User: The target is the circadian clock protein KaiB from Sedimentisphaera: MSGDNTLMVLRLYVAGKNVNSTLAIENLEKLCRRCNSFEYDLKIVDVLKNPETALEKGIFVTPALEILEPAPGGMVYGTLSDSAVLKPFFPNL
The starting antibody Fv is: VH: EVQLVESGGGLVQPGGSLRLSCAASGFTFDDYTMSWVRQAPGKGLEWVSVINQIEIAYYADSVKGRFTISRHNSKNTLYLQMNSLRAEDTAVYYCARGRRGRLVWGQGTTVTVSS VL: DIVMTQSPSFLSASVGDRVTITCRASQGIGSKLAWYQQKPGKAPKLLIYAASKLESGVPSRFSGSGSGTEFTLTISSLQPEDFATYYCQQYDSISRWTFGQGTKLEIK

Predicted starting complex, target first:
């Protein structure tokens, strides 16, 4: 056995505190609890306070969840309410 | 070096108010969820409140409606406003930075609520 | 909230003993559990994270095991400096981090 859970590196991009960012965080909480086969390294990034980061990453729609690891990763847009879009990244859904 | 330094503790009468501060250094404050954890004399650790990077806050039921957590990211400072204090709020209050369950703790500041 | 329950609440043991402390979660948390040591008058210190990974600088006599709902902290050969209170903490929730009630370890 490798001995460790796979580390999933996540960035959640939001445009300040609002209904959509709150819902995205709540849905992410539920998702992480369901998919407990990973250890999660989550950073929440406010694009209103970090506009250069948003531009560099090409983030023009929020909320957006970036999966940096494991490869190949990806980007999921919206409030994370659609499990079908999430399933390729979270196998225990 | 990561450092968390709490201040603002003291003696206060029941019904009074007190504001705690936690000065953070040695890391990018804006990147972390921050928390207050308290410990009554001779008792265990009790989480009090947590605030994420976009200032969404959660509270233990025992303090909800009386305590307000806040953060000032440009000053690298975490706050806890404590109103309507009760004797059972007497504790050492710790500031904590969390990521992946690896809490980093301050030294604590003592709050005593007594007539 | 995920309730964390430790046993025993008190433990008395001699130097050199093997000591085991148990922590139970009210629902499955995978391996998202940390163990802390707290000595009187001091802030808690991280010992174990991810149920079984030793934090840098922690003596190898400390070990952790378990997954799901049942977890253990083991001290293989108790030393005088291990007199302390030990807490488990879940981090399966990304926003609410709850602790066990603690286990006070008295030596001799």
């Amino acid at each position: 056995m490798s001995g460790d859970n796979t580390l999933m590196v996540l960035r959640l991009y939001v445009a300040g505190k609002n209904v959509n960012s709150t819902l995205a965080i709540e849905n992410l909480e539920k998702l992480c609890r369901r998919c407990n086969s990973f250890e999660y390294d989550l950073k929440i990034v406010d694009v209103l306070k970090n506009p250069e980061t948003a531009l560099e990453k090409g983030i023009f729609v929020t909320p957006a969840l970036e999966i940096l690891e494991p490869a190949p990763g990806g980007m999921v847009y919206g409030t994370l309410s659609d499990s079908a879009v999430l399933k390729p990244f979270f196998p225990n859904l | 070096e990561v450092q968390l330094v709490e201040s603002g503790g003291g003696l206060v009468q029941p019904g009074g108010s007190l504001r705690l501060s936690c000065a953070a250094s040695g890391f990018t404050f804006d990147d972390y969820t921050m928390s207050w954890v308290r410990q009554a004399p001779g008792k265990g650790l009790e989480w009090v409140s947590v605030i994420n990077q976009i200032e969404i806050a959660y509270y233990a039921d025992s303090v909800k409606g009386r305590f307000t957590i806040s953060r000032h990211n440009s000053k690298n400072t975490l706050y806890l406003q404590m109103n309507s204090l009760r004797a059972e709020d007497t504790a050492v209050y710790y500031c904590a930075r969390g990521r992946r369950g690896r809490l980093v703790w301050g030294q604590g500041t003592t709050v005593t609520v007594s007539s | 909230d995920i309730v964390m329950t430790q046993s025993p609440s008190f433990l008395s043991a001699s130097v050199g003993d093997r000591v085991t402390i148990t922590c139970r979660a009210s629902q499955g948390i995978g391996s998202k559990l940390a163990w802390y040591q707290q000595k009187p008058g001091k802030a808690p210190k991280l010992l174990i994270y991810a149920a079984s990974k030793l934090e840098s600088g922690v003596p190898s006599r400390f070990s952790g095991s378990g997954s799901g709902t049942e977890f253990t902290l083991t001290i293989s050969s108790l030393q005088p400096e291990d007199f302390a209170t030990y807490y488990c903490q879940q981090y399966d929730s990304i926003s609410r981090w709850t602790f066990g009630q603690g286990t006070k370890l008295e030596i001799k």
How does it sit?

Advisor: I number each chain sequentially, using HC for heavy and LC for light. All structures and outcomes here are computed estimates rather than measurements.

In CDR-H2, HC N52, Q53 and I54 gather around target I44, while HC I56 lies against target K17 and T22. In CDR-H3, HC R99 and R100 form salt bridges with target D41 and E39. In CDR-L3, LC S93 and I94 meet the target helix at E29.

User: What does the first step, HC Y58K, do?

Advisor: It comes out behind in the prediction. The CDR-H2 tyrosine grazes target I25, whereas lysine finds no lasting partner. A charge may be unwelcome beside that hydrophobic residue.

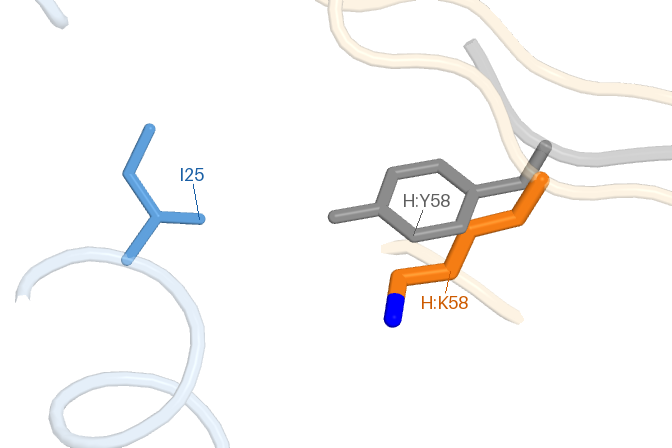
HC Y58K near target I25, with the old side chain gray, the new one orange and the target blue. Dashes in these pictures mark polar contacts in a single prediction; the text goes by what most predictions agree on, which may be fewer bonds.

User: And HC R99G?

Advisor: This is expected to be a much weaker binder, with no reliable placement on the target. Arginine pairs with target D41, and that attraction probably outweighs any repulsion from nearby target R11. Glycine gives up the pairing and may loosen the loop.

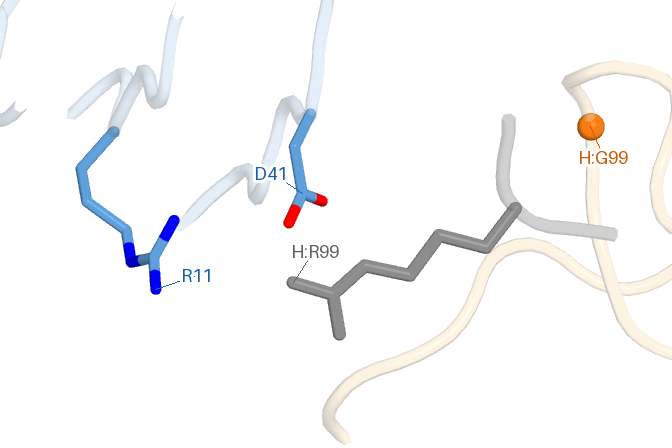
HC R99G, overlaid on the earlier pose, with target R11 and D41.

User: What about HC I54L with HC R99P?

Advisor: The pair falls far behind in the prediction, and its pose is uncertain. HC I54 nestles among target V14, I25, I44 and D46, where leucine might fit differently. But proline also removes the salt bridge to target D41, so leucine may be blameless.

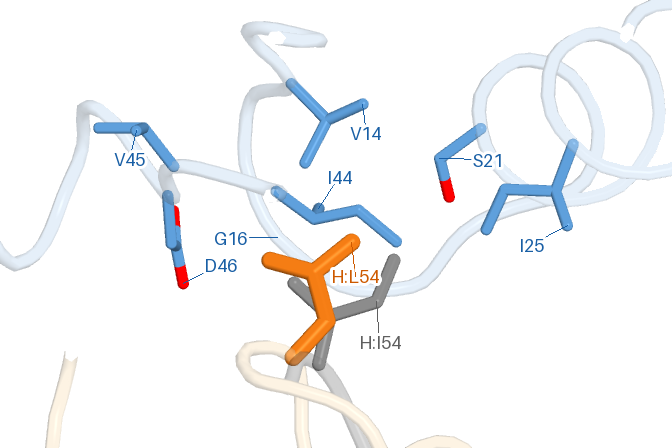
HC I54L among target V14, I25, I44 and D46.

User: How does HC N52F fare?

Advisor: It is expected to enhance affinity and becomes the baseline. Asparagine touches target I44, while phenylalanine reaches both I44 and I25, plausibly covering a hydrophobic patch between strand and helix. HC I56 also gains target S21 and I25. Some contacts go, including the salt bridge from HC E55 to target K49.

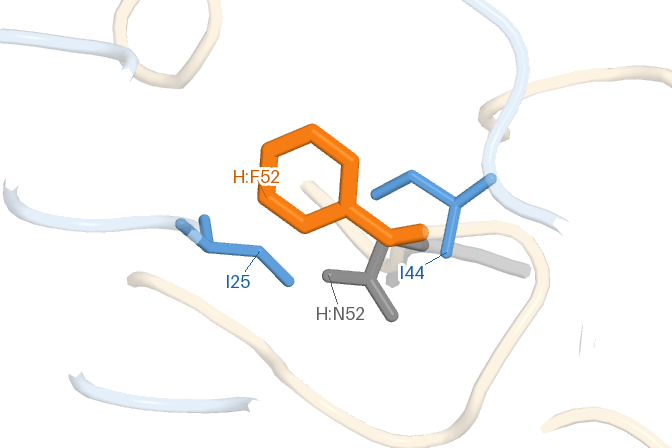
HC N52F beside target I25 and I44.

User: And HC Y58G with LC S31G?

Advisor: They come out level with the baseline, which stays. HC 58 loses its packing against target I25, and LC 31, in CDR-L1, shifts its faint contact from target G3 and D4 to N5. The tyrosine seems dispensable here, so the earlier setback may reflect lysine itself, though the backgrounds differ.

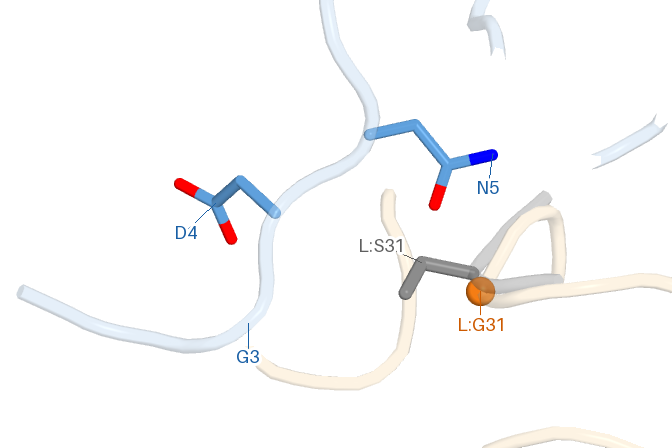
LC S31G near target G3, D4 and N5.

User: What happens with HC I56L and LC S93D?

Advisor: They are far inferior by the score, with no dependable pose. HC I56 fits against target K17, S21, T22 and I25, and leucine changes that shape. LC S93 hydrogen-bonds to target E29, which aspartate would probably repel. Either replacement could be responsible.

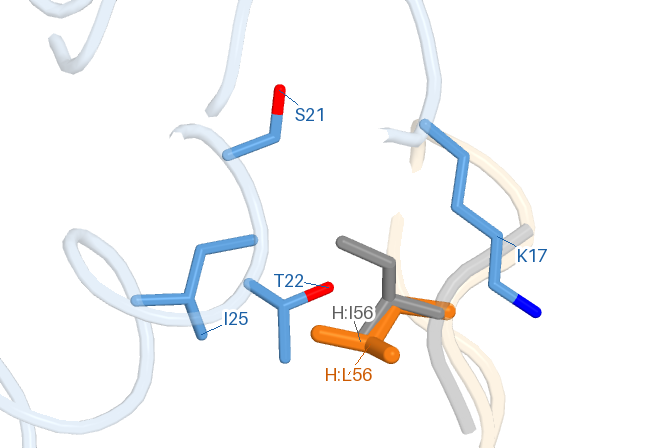
HC I56L with target K17, S21, T22 and I25.

User: And LC K53E?

Advisor: Predicted affinity is essentially unchanged, so the baseline holds. Neither residue at this CDR-L2 position keeps contact with the target, which may be why reversing the charge matters little.

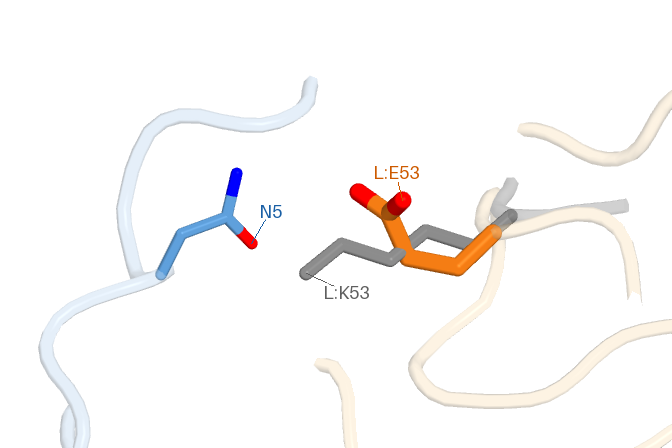
LC K53E with target N5.

User: What about HC R99I with LC D92F?

Advisor: That variant is expected to bind much more weakly. Isoleucine loses the salt bridge to target D41 and finds nothing in exchange. In CDR-L3, phenylalanine trades a salt bridge with target R33 for packing against C32, R33 and N36. The replacements are not separated, but the result echoes the other losses of HC R99.

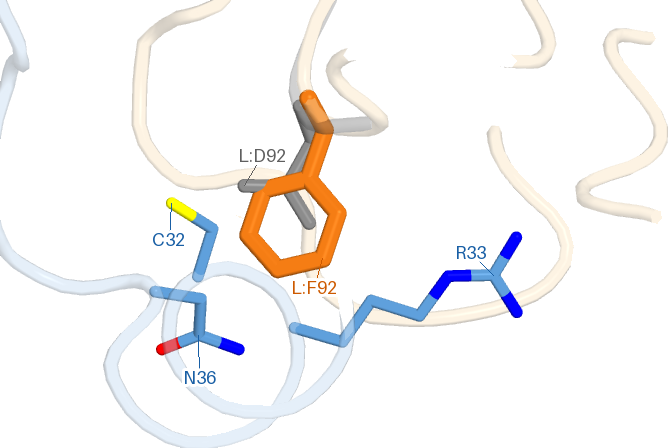
LC D92F against target C32, R33 and N36.

User: How about HC I56T and HC R100L?

Advisor: They are expected to reduce affinity sharply. The smaller, polar threonine only brushes target K17, T22 and I25, where isoleucine sits snugly. Leucine keeps the arginine's contact with target D41 and adds Y40, but removes a positive charge from an acidic stretch. HC E55 also loses its backbone hydrogen bond to target K17. Both replacements may contribute.

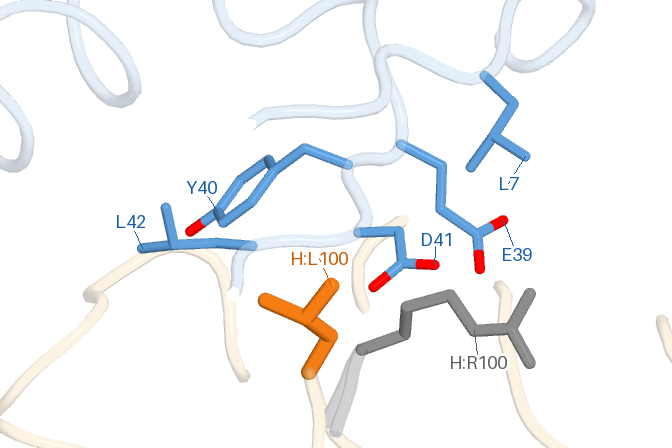
HC R100L near target E39, Y40 and D41.

User: And LC Q27P with LC I94K?

Advisor: This pair lands far behind in the prediction, without a trustworthy pose. Proline cannot reproduce the glutamine's hydrogen bond to target R33. LC I94 rests among target L28, E29, C32 and L42, a largely hydrophobic site that probably suits lysine poorly.

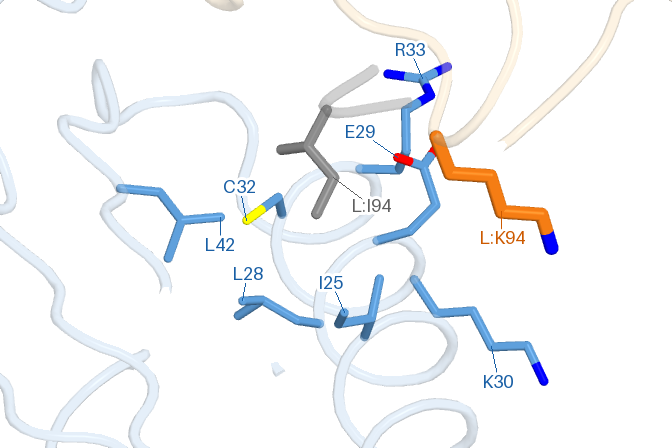
LC I94K, overlaid on the earlier pose, with target L28, E29, C32 and L42.

User: What do HC E55R and LC D92T do?

Advisor: They give a much weaker predicted binder whose placement is unresolved. HC E55 bonds through its backbone to target K17, and arginine would bring a like charge near that lysine. Threonine gives up the salt bridge to target R33. Their shares of the loss are unknown.

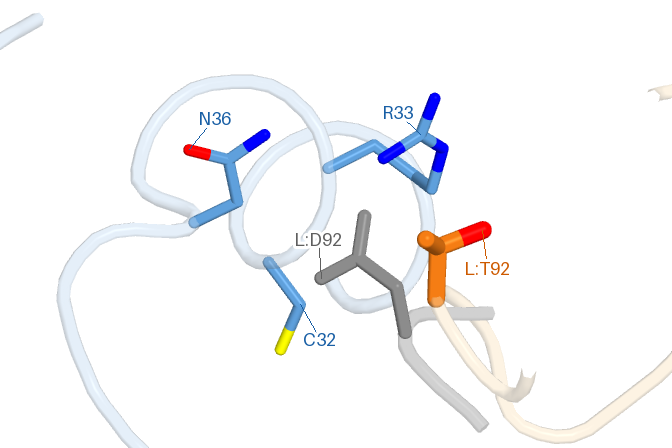
LC D92T, overlaid on the earlier pose, with target C32, R33 and N36.

User: And LC I29A with LC S31D?

Advisor: The score is about even, and neither is kept. Alanine skims target N36 just as isoleucine does. Aspartate swaps faint contact with target G3 and D4 for a hydrogen bond to N5. Target N36 changes hydrogen-bond partners from LC G28 to LC D92, suggesting an adaptable edge.

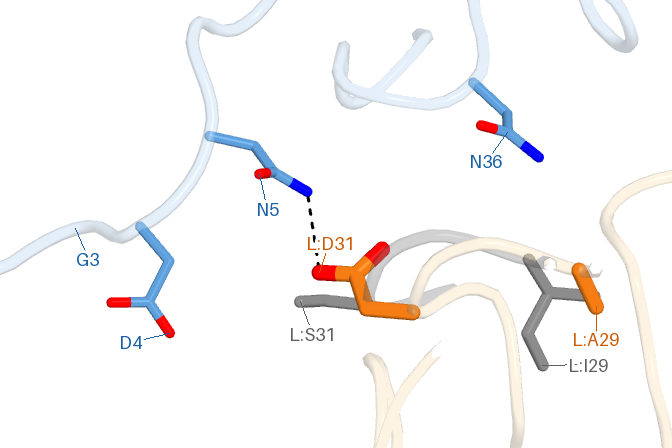
LC S31D and I29A near target G3, D4, N5 and N36.

User: What about HC Q53E with LC D92N?

Advisor: Together they come out ahead in the prediction and form the new baseline. Glutamate keeps the glutamine's packing on target I44 and adds a hydrogen bond to its backbone. Asparagine surrenders the salt bridge to target R33, only lightly touching C32, R33 and N36. That bridge therefore looks dispensable here. The new hydrogen bond may explain the gain, but neither replacement is tested alone.

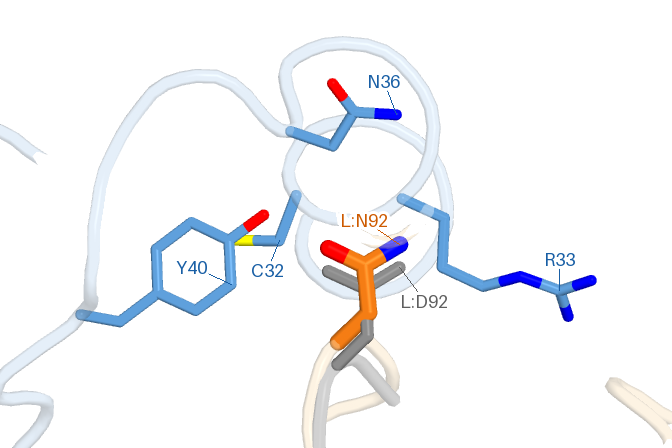
LC D92N near target C32, R33 and N36.

User: And LC N92W with LC I94W?

Advisor: They are inferior to the baseline by the score. Tryptophan at LC 92 leans on target R33, and at LC 94 it keeps the isoleucine's contacts while adding target I25. However, HC I56 loses target I25, and HC R100 loses its salt bridge to target E39, which pairs with LC K32 instead. The bulky rings may displace useful neighbours.

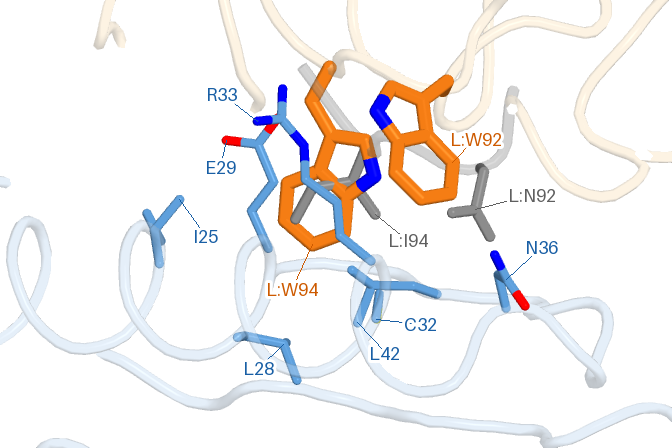
LC I94W and N92W with target I25, L28, E29 and R33.

User: How do HC G98R and LC S95I fare?

Advisor: The variant is expected to be a stronger binder, and both are kept. Isoleucine retains the serine's backbone hydrogen bond to target E29 and adds packing against it. HC Y58 gains a hydrogen bond to target E26, and HC R100 regains target L7. Neither glycine nor arginine at HC 98 holds a target contact, so contacts cannot explain any part it plays.

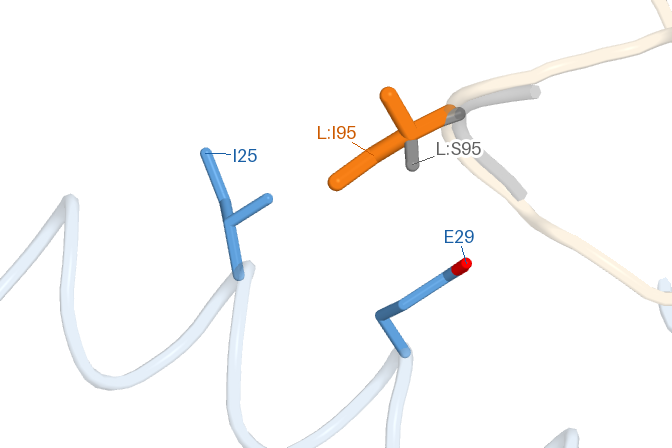
LC S95I near target I25 and E29.

User: Which design is best overall?

Advisor: The one carrying HC N52F, Q53E and G98R with LC D92N and S95I. It comes out far ahead of the start in the prediction, with a confidently modelled interface.

Its sequence is: VH: EVQLVESGGGLVQPGGSLRLSCAASGFTFDDYTMSWVRQAPGKGLEWVSVIFEIEIAYYADSVKGRFTISRHNSKNTLYLQMNSLRAEDTAVYYCARRRRGRLVWGQGTTVTVSS VL: DIVMTQSPSFLSASVGDRVTITCRASQGIGSKLAWYQQKPGKAPKLLIYAASKLESGVPSRFSGSGSGTEFTLTISSLQPEDFATYYCQQYNSIIRWTFGQGTKLEIK

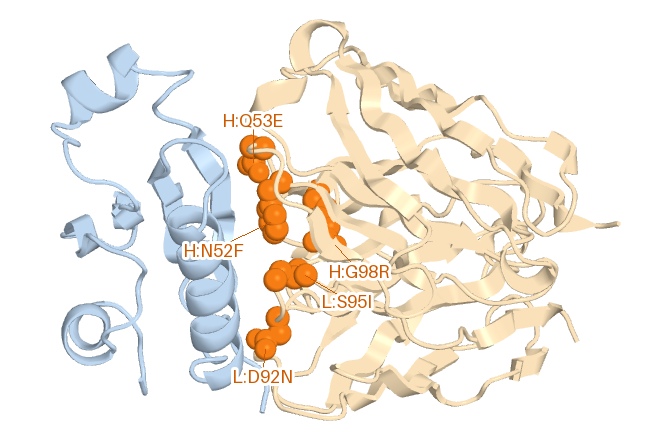
The final complex, with the target pale blue, the binder pale orange and the changed side chains as orange spheres.

User: So what does this target want from a binder?

Advisor: The predictions favor hydrophobic cover from CDR-H2: an aromatic ring at HC 52 across target I25 and I44, flanked by isoleucines at HC 54 and 56. Glutamate at HC 53, bonding to the target I44 backbone, accompanies a gain. They also favor arginines at HC 99 and 100, facing target D41 and E39, with the clearest evidence for HC R99.

In CDR-L3, they favor serine at LC 93 to bond with target E29, and isoleucines at LC 94 and 95 to pack along that helix. LC K32, Y91 and W97 add hydrogen bonds around target N36 to Y40, though they go untested. LC 29, 31 and 53 appear tolerant.

The predictions argue against removing HC R99 or placing lysine at HC 58. On evidence from paired replacements only, they also discourage acid at LC 93, positive charge at HC 55 or LC 94, and tryptophans crowding LC 92 and 94.